# A minibinder against an Aquirufa nuclear transport factor 2 family protein

The target is a nuclear transport factor 2 family protein from Aquirufa.

Target sequence: MKKIILLFVLAGSIFACSKKEDGAAASASTSTDPSAVLAGVVIDTSANVGLVMKAIRAIESGDSAAYRATYAPDVVFHDNLDSMGLNENMTMFKTMAEKGIKLKVEMGPVWENQFDKPSKKKGYTNYVMSKSTFIFTRGEKQTKMVIFAVDAIKDGKQVEEWLHYDRSAFVEISK

Starting binder sequence: MSEYDKRAYEAMDIMVKGKDDEIDPKVVQELVDFLRSEGVEVPDDLSAEQVVSSYAAVNLSLLDNE

Predicted complex (target, then binder):
């Protein structure tokens, strides 16, 4: 049983897809229809993107209180195929820091998807989608890991999070 | 193991491994058609990554319906 649990909080930024495109910044124009389902880039005007960005900045700086404040206390993380709660998630970051592993997060694109049909059981309408690169540094060693995350947002808190990534970079830096 | 769960993770895997200009346009069009069939507005100017990520979100929403 090889559980290497990586702590990830992804925060949206105003940086739309910055790898190859300088012009990925969508027009500031957004739909004024309150029922519109937006499958696109939401930049600077989304409180939910800002909430996710706050969480990322908090974990980079080691501000555990600010990080915790962005999550519902009963949030469920799906770390690849493993489920965990907030305290377990935060413990993984604490363990990383105790090993001398420093984290920098380079943000790729961040969007909010808003649906006019809530999910049946949990009533979700708002998801923040993000792609980022986690850069782990330990002494002279550095590894990089691309992460995609989905955060369901309800009542201004992250209530469920799905993470997908290849663990090999974190395994390597942790040796 | 739900079909929606599998689809969402396949889309997230594309996002982790792919770049916007490396995603097959035929796959992107199939995803656009799916999103529209679910009632999602898909603007014509969405990038391939935006389409794929929206597909992940829709499938996670549909997963909650089961």
């Amino acid at each position: 049983m090889k559980k290497i649990i990586l702590l990830f909080v992804l925060a949206g930024s105003i940086f739309a897809c910055s790898k190859k495109e300088d012009g990925a910044a969508a027009s500031a124009s957004t739909s004024t229809d309150p029922s519109a389902v937006l499958a696109g880039v939401v930049i600077d005007t989304s409180a939910n993107v800002g909430l996710v960005m706050k969480a990322i900045r908090a974990i980079e700086s080691g501000d555990s209180a600010a990080y915790r404040a962005t999550y519902a206390p009963d949030v469920v993380f799906h770390d690849n195929l493993d489920s965990m709660g907030l305290n377990e998630n935060m413990t993984m970051f604490k363990t990383m820091a105790e090993k001398g592993i420093k984290l920098k997060v380079e943000m790729g694109p961040v969007w909010e998807n808003q649906f006019d049909k809530p999910s049946k059981k949990k009533g979700y309408t708002n998801y923040v989608m993000s792609k980022s690169t986690f850069i782990f540094t330990r002494g002279e060693k550095q590894t990089k890991m691309v992460i995609f995350a989905v955060d369901a947002i309800k009542d201004g808190k992250q209530v469920e999070e799905w993470l997908h990534y290849d663990r090999s970079a974190f395994v390597e830096i942790s040796k | 193991m739900s079909e929606y769960d599998k689809r969402a993770y396949e889309a997230m895997d594309i996002m982790v491994k792919g770049k916007d200009d490396e995603i097959d346009p035929k796959v992107v069009q199939e995803l656009v058609d799916f999103l529209r069939s679910e009632g999602v507005e898909v603007p014509d100017d969405l990038s391939a990554e935006q389409v794929v990520s929206s597909y992940a979100a829709v499938n996670l929403s549909l997963l909650d319906n089961e």

Nothing here is measured in the lab: structures and outcomes alike are computed predictions.

## Round 1: E49R

According to the structural model, E49R decreases binding to the target. In the starting design, our first parent sequence, E49 on helix 3 forms a salt bridge with target K131. Arginine reverses the charge, pairing instead with target D44 and resting against W111. The binder shifts, and although its E41 reaches target L38, helix 3 loses contacts with target M129, Y127 and S119. The new salt bridge apparently cannot repay these losses, and E49 stays.

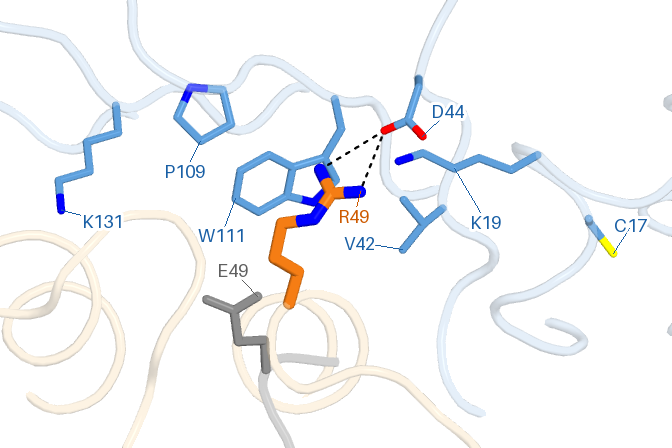
E49R near target D44, W111 and K131, with the old side chain in gray, the new one in orange and target residues in blue. Throughout, dashed lines are the polar contacts of just the one model drawn; the text goes by what most predictions agree on, which may be fewer bonds.

## Round 2: A57L

By the model's reckoning, the A57L variant is a weaker binder than the parent sequence. A57, on helix 3, nestles against target N113, F115 and M129. Leucine adds target Y127, but its binder neighbours lose their partners: S53 leaves target M129, S54 loses its hydrogen bond to target N113, and V58 leaves target F115. Despite new contacts elsewhere, the larger side chain probably wedges this stretch away from the target. Alanine is retained.

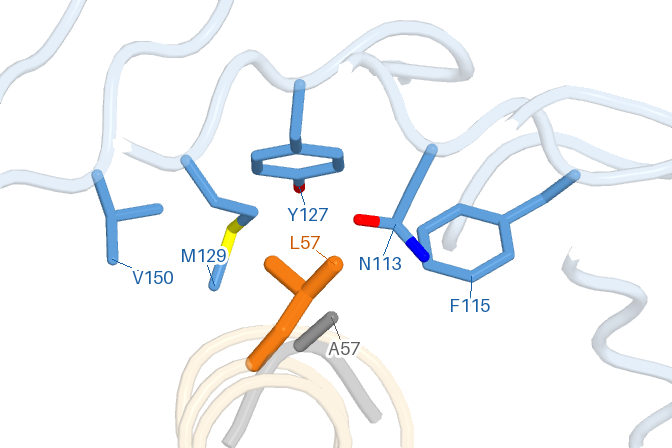
A57L among target N113, F115, Y127 and M129.

## Round 3: E41Y

E41Y has essentially no effect on predicted binding. E41 lies in a binder loop and only grazes target V37 and A39, whereas tyrosine lays its ring against target L7 and F8. Meanwhile, binder M1 gains target L81 and binder S53 loses target F148. These changes may cancel, or the loop contact may matter little. The edit is not kept.

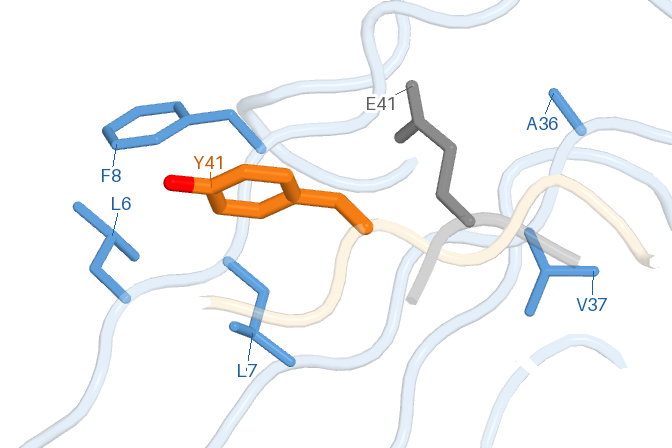
E41Y with target L6, L7, F8 and V37.

## Round 4: G18N

For the G18N variant, predicted affinity rises relative to the parent sequence. This binder loop residue hydrogen-bonds to target K131 through its backbone both before and after, so the contacts do not explain the gain. One possibility is that replacing flexible glycine steadies the loop. G18N enters the parent sequence.

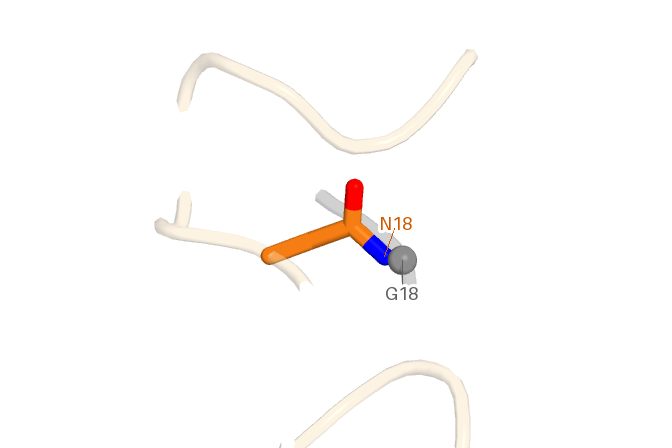
G18N, with no target residue close enough to be drawn.

## Round 5: D13L

With D13L, predicted affinity is severely compromised. D13, on helix 1, both touches and hydrogen-bonds to target H164. Leucine still touches the histidine, but its hydrocarbon side chain cannot accept a hydrogen bond. This suggests that H164 needs a polar partner and that contact alone is a poor substitute. D13 stays.

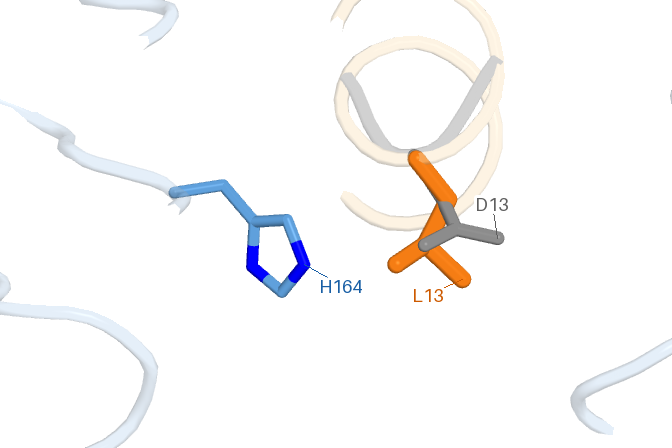
D13L beside target H164, with the old binder laid onto the new pose.

## Round 6: D64L

Engineered into the parent sequence, D64L loosens modelled binding. D64, near the end of helix 3, hydrogen-bonds to target S119 and to the backbone of target K121 and K122. Leucine touches target K122, Y124 and W162, but its only hydrogen bond joins its backbone to that of target K121. Binder S53 also loses target F148. A carboxylate can gather several donors in a loop, which probably makes aspartate the better fit, and it remains.

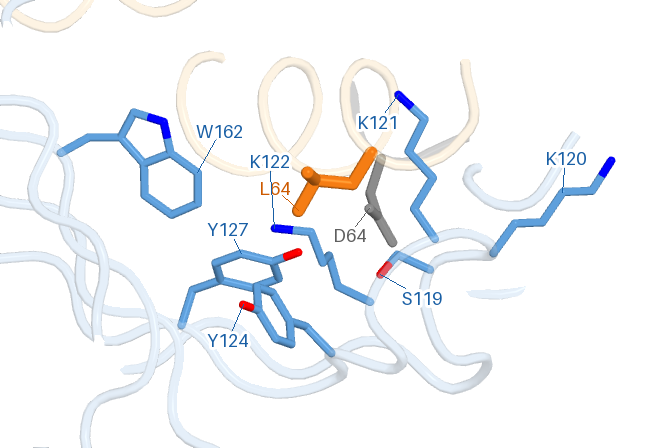
D64L with target S119, K121, K122, Y124 and W162.

## Round 7: Y4S

According to the structural model, Y4S leaves binding largely unaffected. Neither residue at this helix 1 position makes a lasting contact with the target, so the aromatic ring seems dispensable. The pose shifts, costing binder Y9 its hydrogen bond to the backbone of target H78 and binder M12 its contact with target V150, without an evident penalty. The parent sequence keeps Y4.

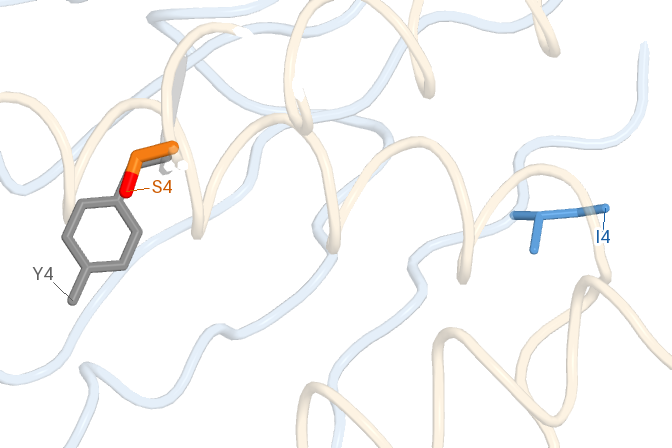
Y4S near target I4.

## Round 8: Q50W

By the model's reckoning, the Q50W variant is about as good a binder as the parent sequence. Q50, on helix 3, lies against target V42 and W111; tryptophan keeps W111 and trades V42 for target L6. Elsewhere, binder S53 loses a hydrogen bond to target W111, and contacts with target V150 and N113 drop away. The large ring seems to rearrange contacts for no net benefit, so Q50 stays.

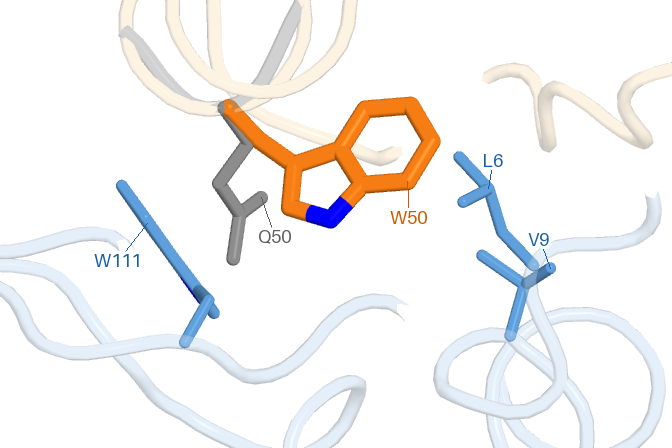
Q50W with target L6, V9 and W111, with the old binder laid onto the new pose.

## Round 9: L60P

L60P greatly weakens predicted binding. L60, on helix 3, makes hydrophobic contact with target V150 and W162. The proline variant cannot be placed reliably on the target, so there are no new contacts to read. Proline lacks the backbone NH that a helix relies on, and it probably distorts helix 3 while also removing leucine's packing. The edit is dropped.

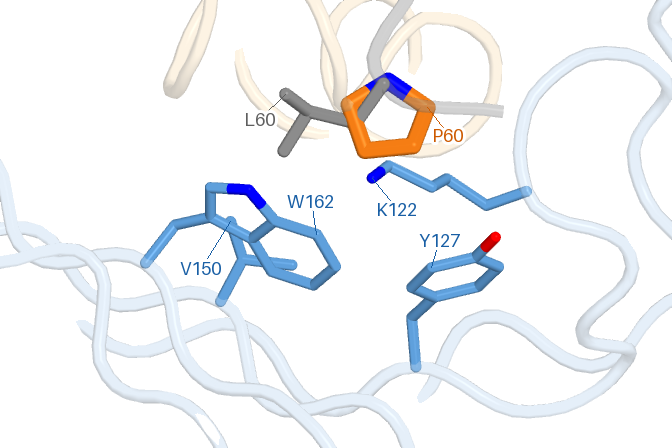
L60P with target Y127, V150 and W162.

## Round 10: S54L

For the S54L variant, computed affinity stays roughly level with that of the parent sequence. S54, on helix 3, hydrogen-bonds to target N113. Leucine gives this up and leans on target A39 and F115, while binder S61 loses its own contact with F115. Here, new hydrophobic packing may offset a lost hydrogen bond. S54 is retained.

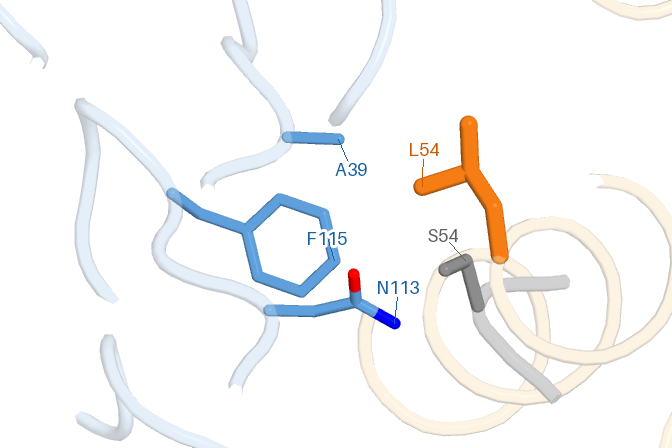
S54L among target A39, N113 and F115.

## Round 11: S61Y

With S61Y, predicted affinity is improved. S61, on helix 3, touches target F115 and Y127. Tyrosine keeps both, extends to target P118 and S119, and hydrogen-bonds to the backbone of target K117. Elsewhere, binder Y9 gains target N80, while binder M12 loses target V150 and binder S53 its hydrogen bond to target W111. The likely advantage is a ring that suits aromatic neighbours, together with a hydroxyl able to engage the target loop. S61Y joins G18N in the parent sequence.

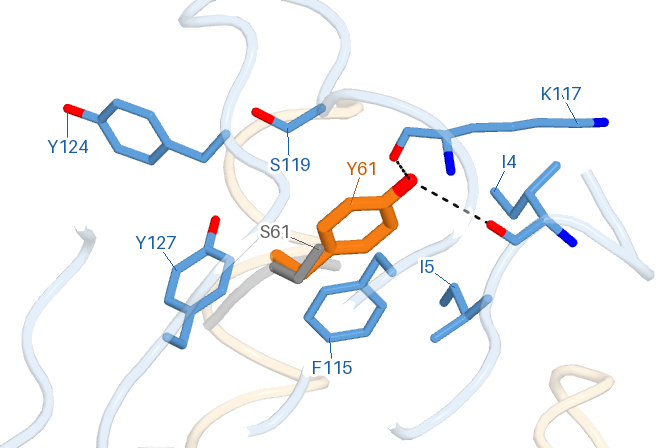
S61Y with target F115, K117, S119 and Y127.

## Round 12: N18Q

Engineered into the parent sequence, N18Q is expected to preserve binding. Glutamine is one methylene longer than asparagine and makes the same backbone hydrogen bond to target K131. The tie fits the idea that this binder loop benefits from losing glycine more than from a precise side-chain fit. N18 carries forward.

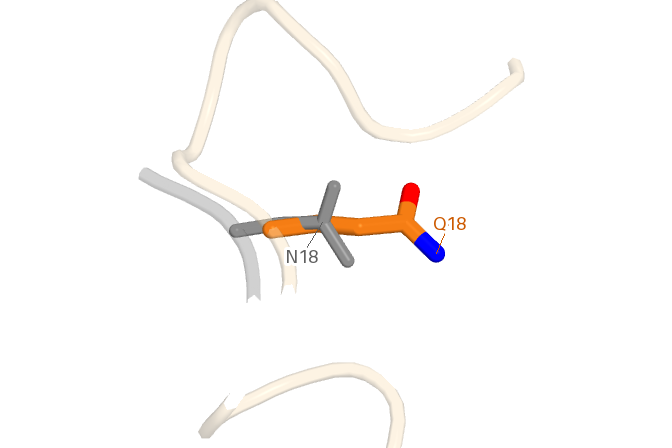
N18Q, with no target residue near enough to be shown.

## Round 13: L60P

According to the structural model, L60P sharply decreases binding in the parent sequence that now carries Y61. L60 again rests on target V150 and W162, and the proline variant again has no trustworthy placement. The extra contacts of binder Y61 evidently cannot make up for what is probably a damaged helix. L60 stays.

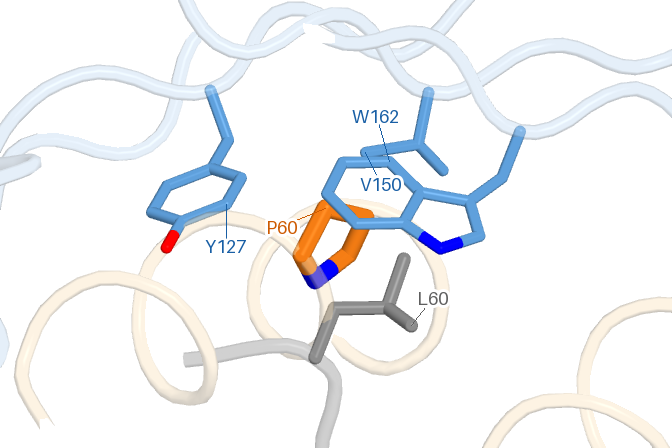
L60P near target Y127, V150 and W162, with the variant laid onto the earlier design's pose.

## Round 14: V16Q

By the model's reckoning, the V16Q variant is a far weaker binder than the parent sequence. V16, on helix 1, sits against the target strand residues V146, I147, F148 and H164. Glutamine hydrogen-bonds to the backbone of target V146 but keeps only H164 as a packing partner. Binder K19 gains contacts, yet binder Y9 loses target H78 and H164, and binder M12 loses target L163. A longer, polar side chain probably fits this mostly hydrophobic patch poorly and unsettles helix 1. V16 remains.

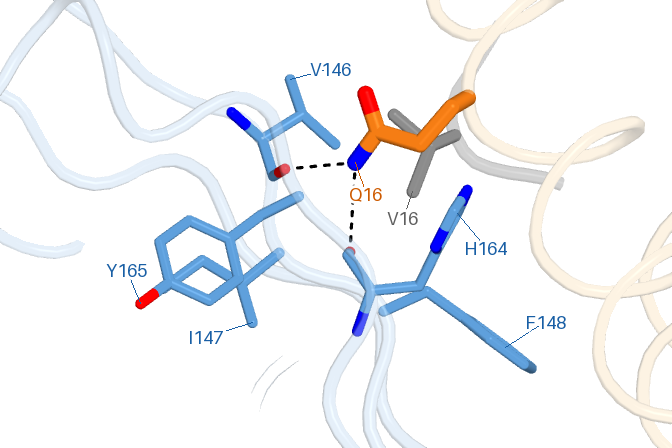
V16Q with target V146, I147, F148 and H164.

## Round 15: E41R

E41R has no appreciable effect on predicted binding. In the parent sequence, loop residue E41 now brushes target I5 and L6, and arginine makes similarly faint contact with target F8, L10 and A39. Since acidic, aromatic and basic residues fare alike here, the position seems peripheral. E41 is kept.

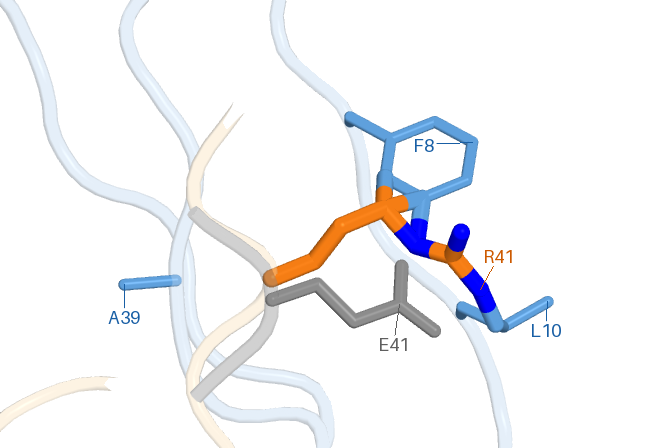
E41R near target F8, L10 and A39, with the old binder laid onto the new pose.

## The final design: G18N and S61Y

The best design overall carries G18N and S61Y. It is predicted to bind far better than the starting design, and its interface is modelled with confidence.

Final binder sequence: MSEYDKRAYEAMDIMVKNKDDEIDPKVVQELVDFLRSEGVEVPDDLSAEQVVSSYAAVNLYLLDNE

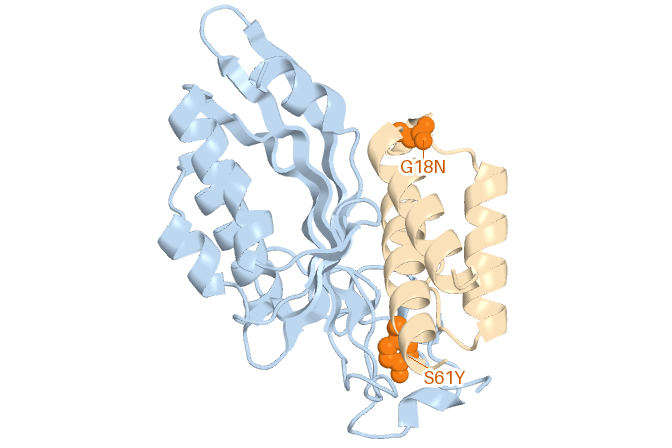
The final complex, with the target in pale blue, the binder in pale orange and the G18N and S61Y side chains as orange spheres.

## What this target wants from a binder

The predictions favor an interface carried by binder helices 1 and 3. On helix 1, they favor a compact hydrophobic residue at 16, facing target V146 to F148, and a hydrogen-bond acceptor at 13 for target H164. Binder Y9, M12 and M15 also line this face, though no edit tests them. In the following loop, asparagine or glutamine at 18 is preferred to glycine.

On helix 3, the predictions favor an acidic residue at 49 for target K131, a small one at 57, and tyrosine at 61 beside target F115 and Y127. Aspartate at 64 suits the target loop from S119 to K122. Leucine at 60 covers target V150 and W162, although it is compared only with proline. Binder positions 4, 41, 50 and 54 tolerate the edits tried without gaining from them.

The changes to avoid, on these predictions, are above all proline at 60, a longer polar side chain at 16 and loss of the acceptor at 13. Charge reversal at 49, extra bulk at 57 and a hydrophobic replacement at 64 carry smaller but clear costs.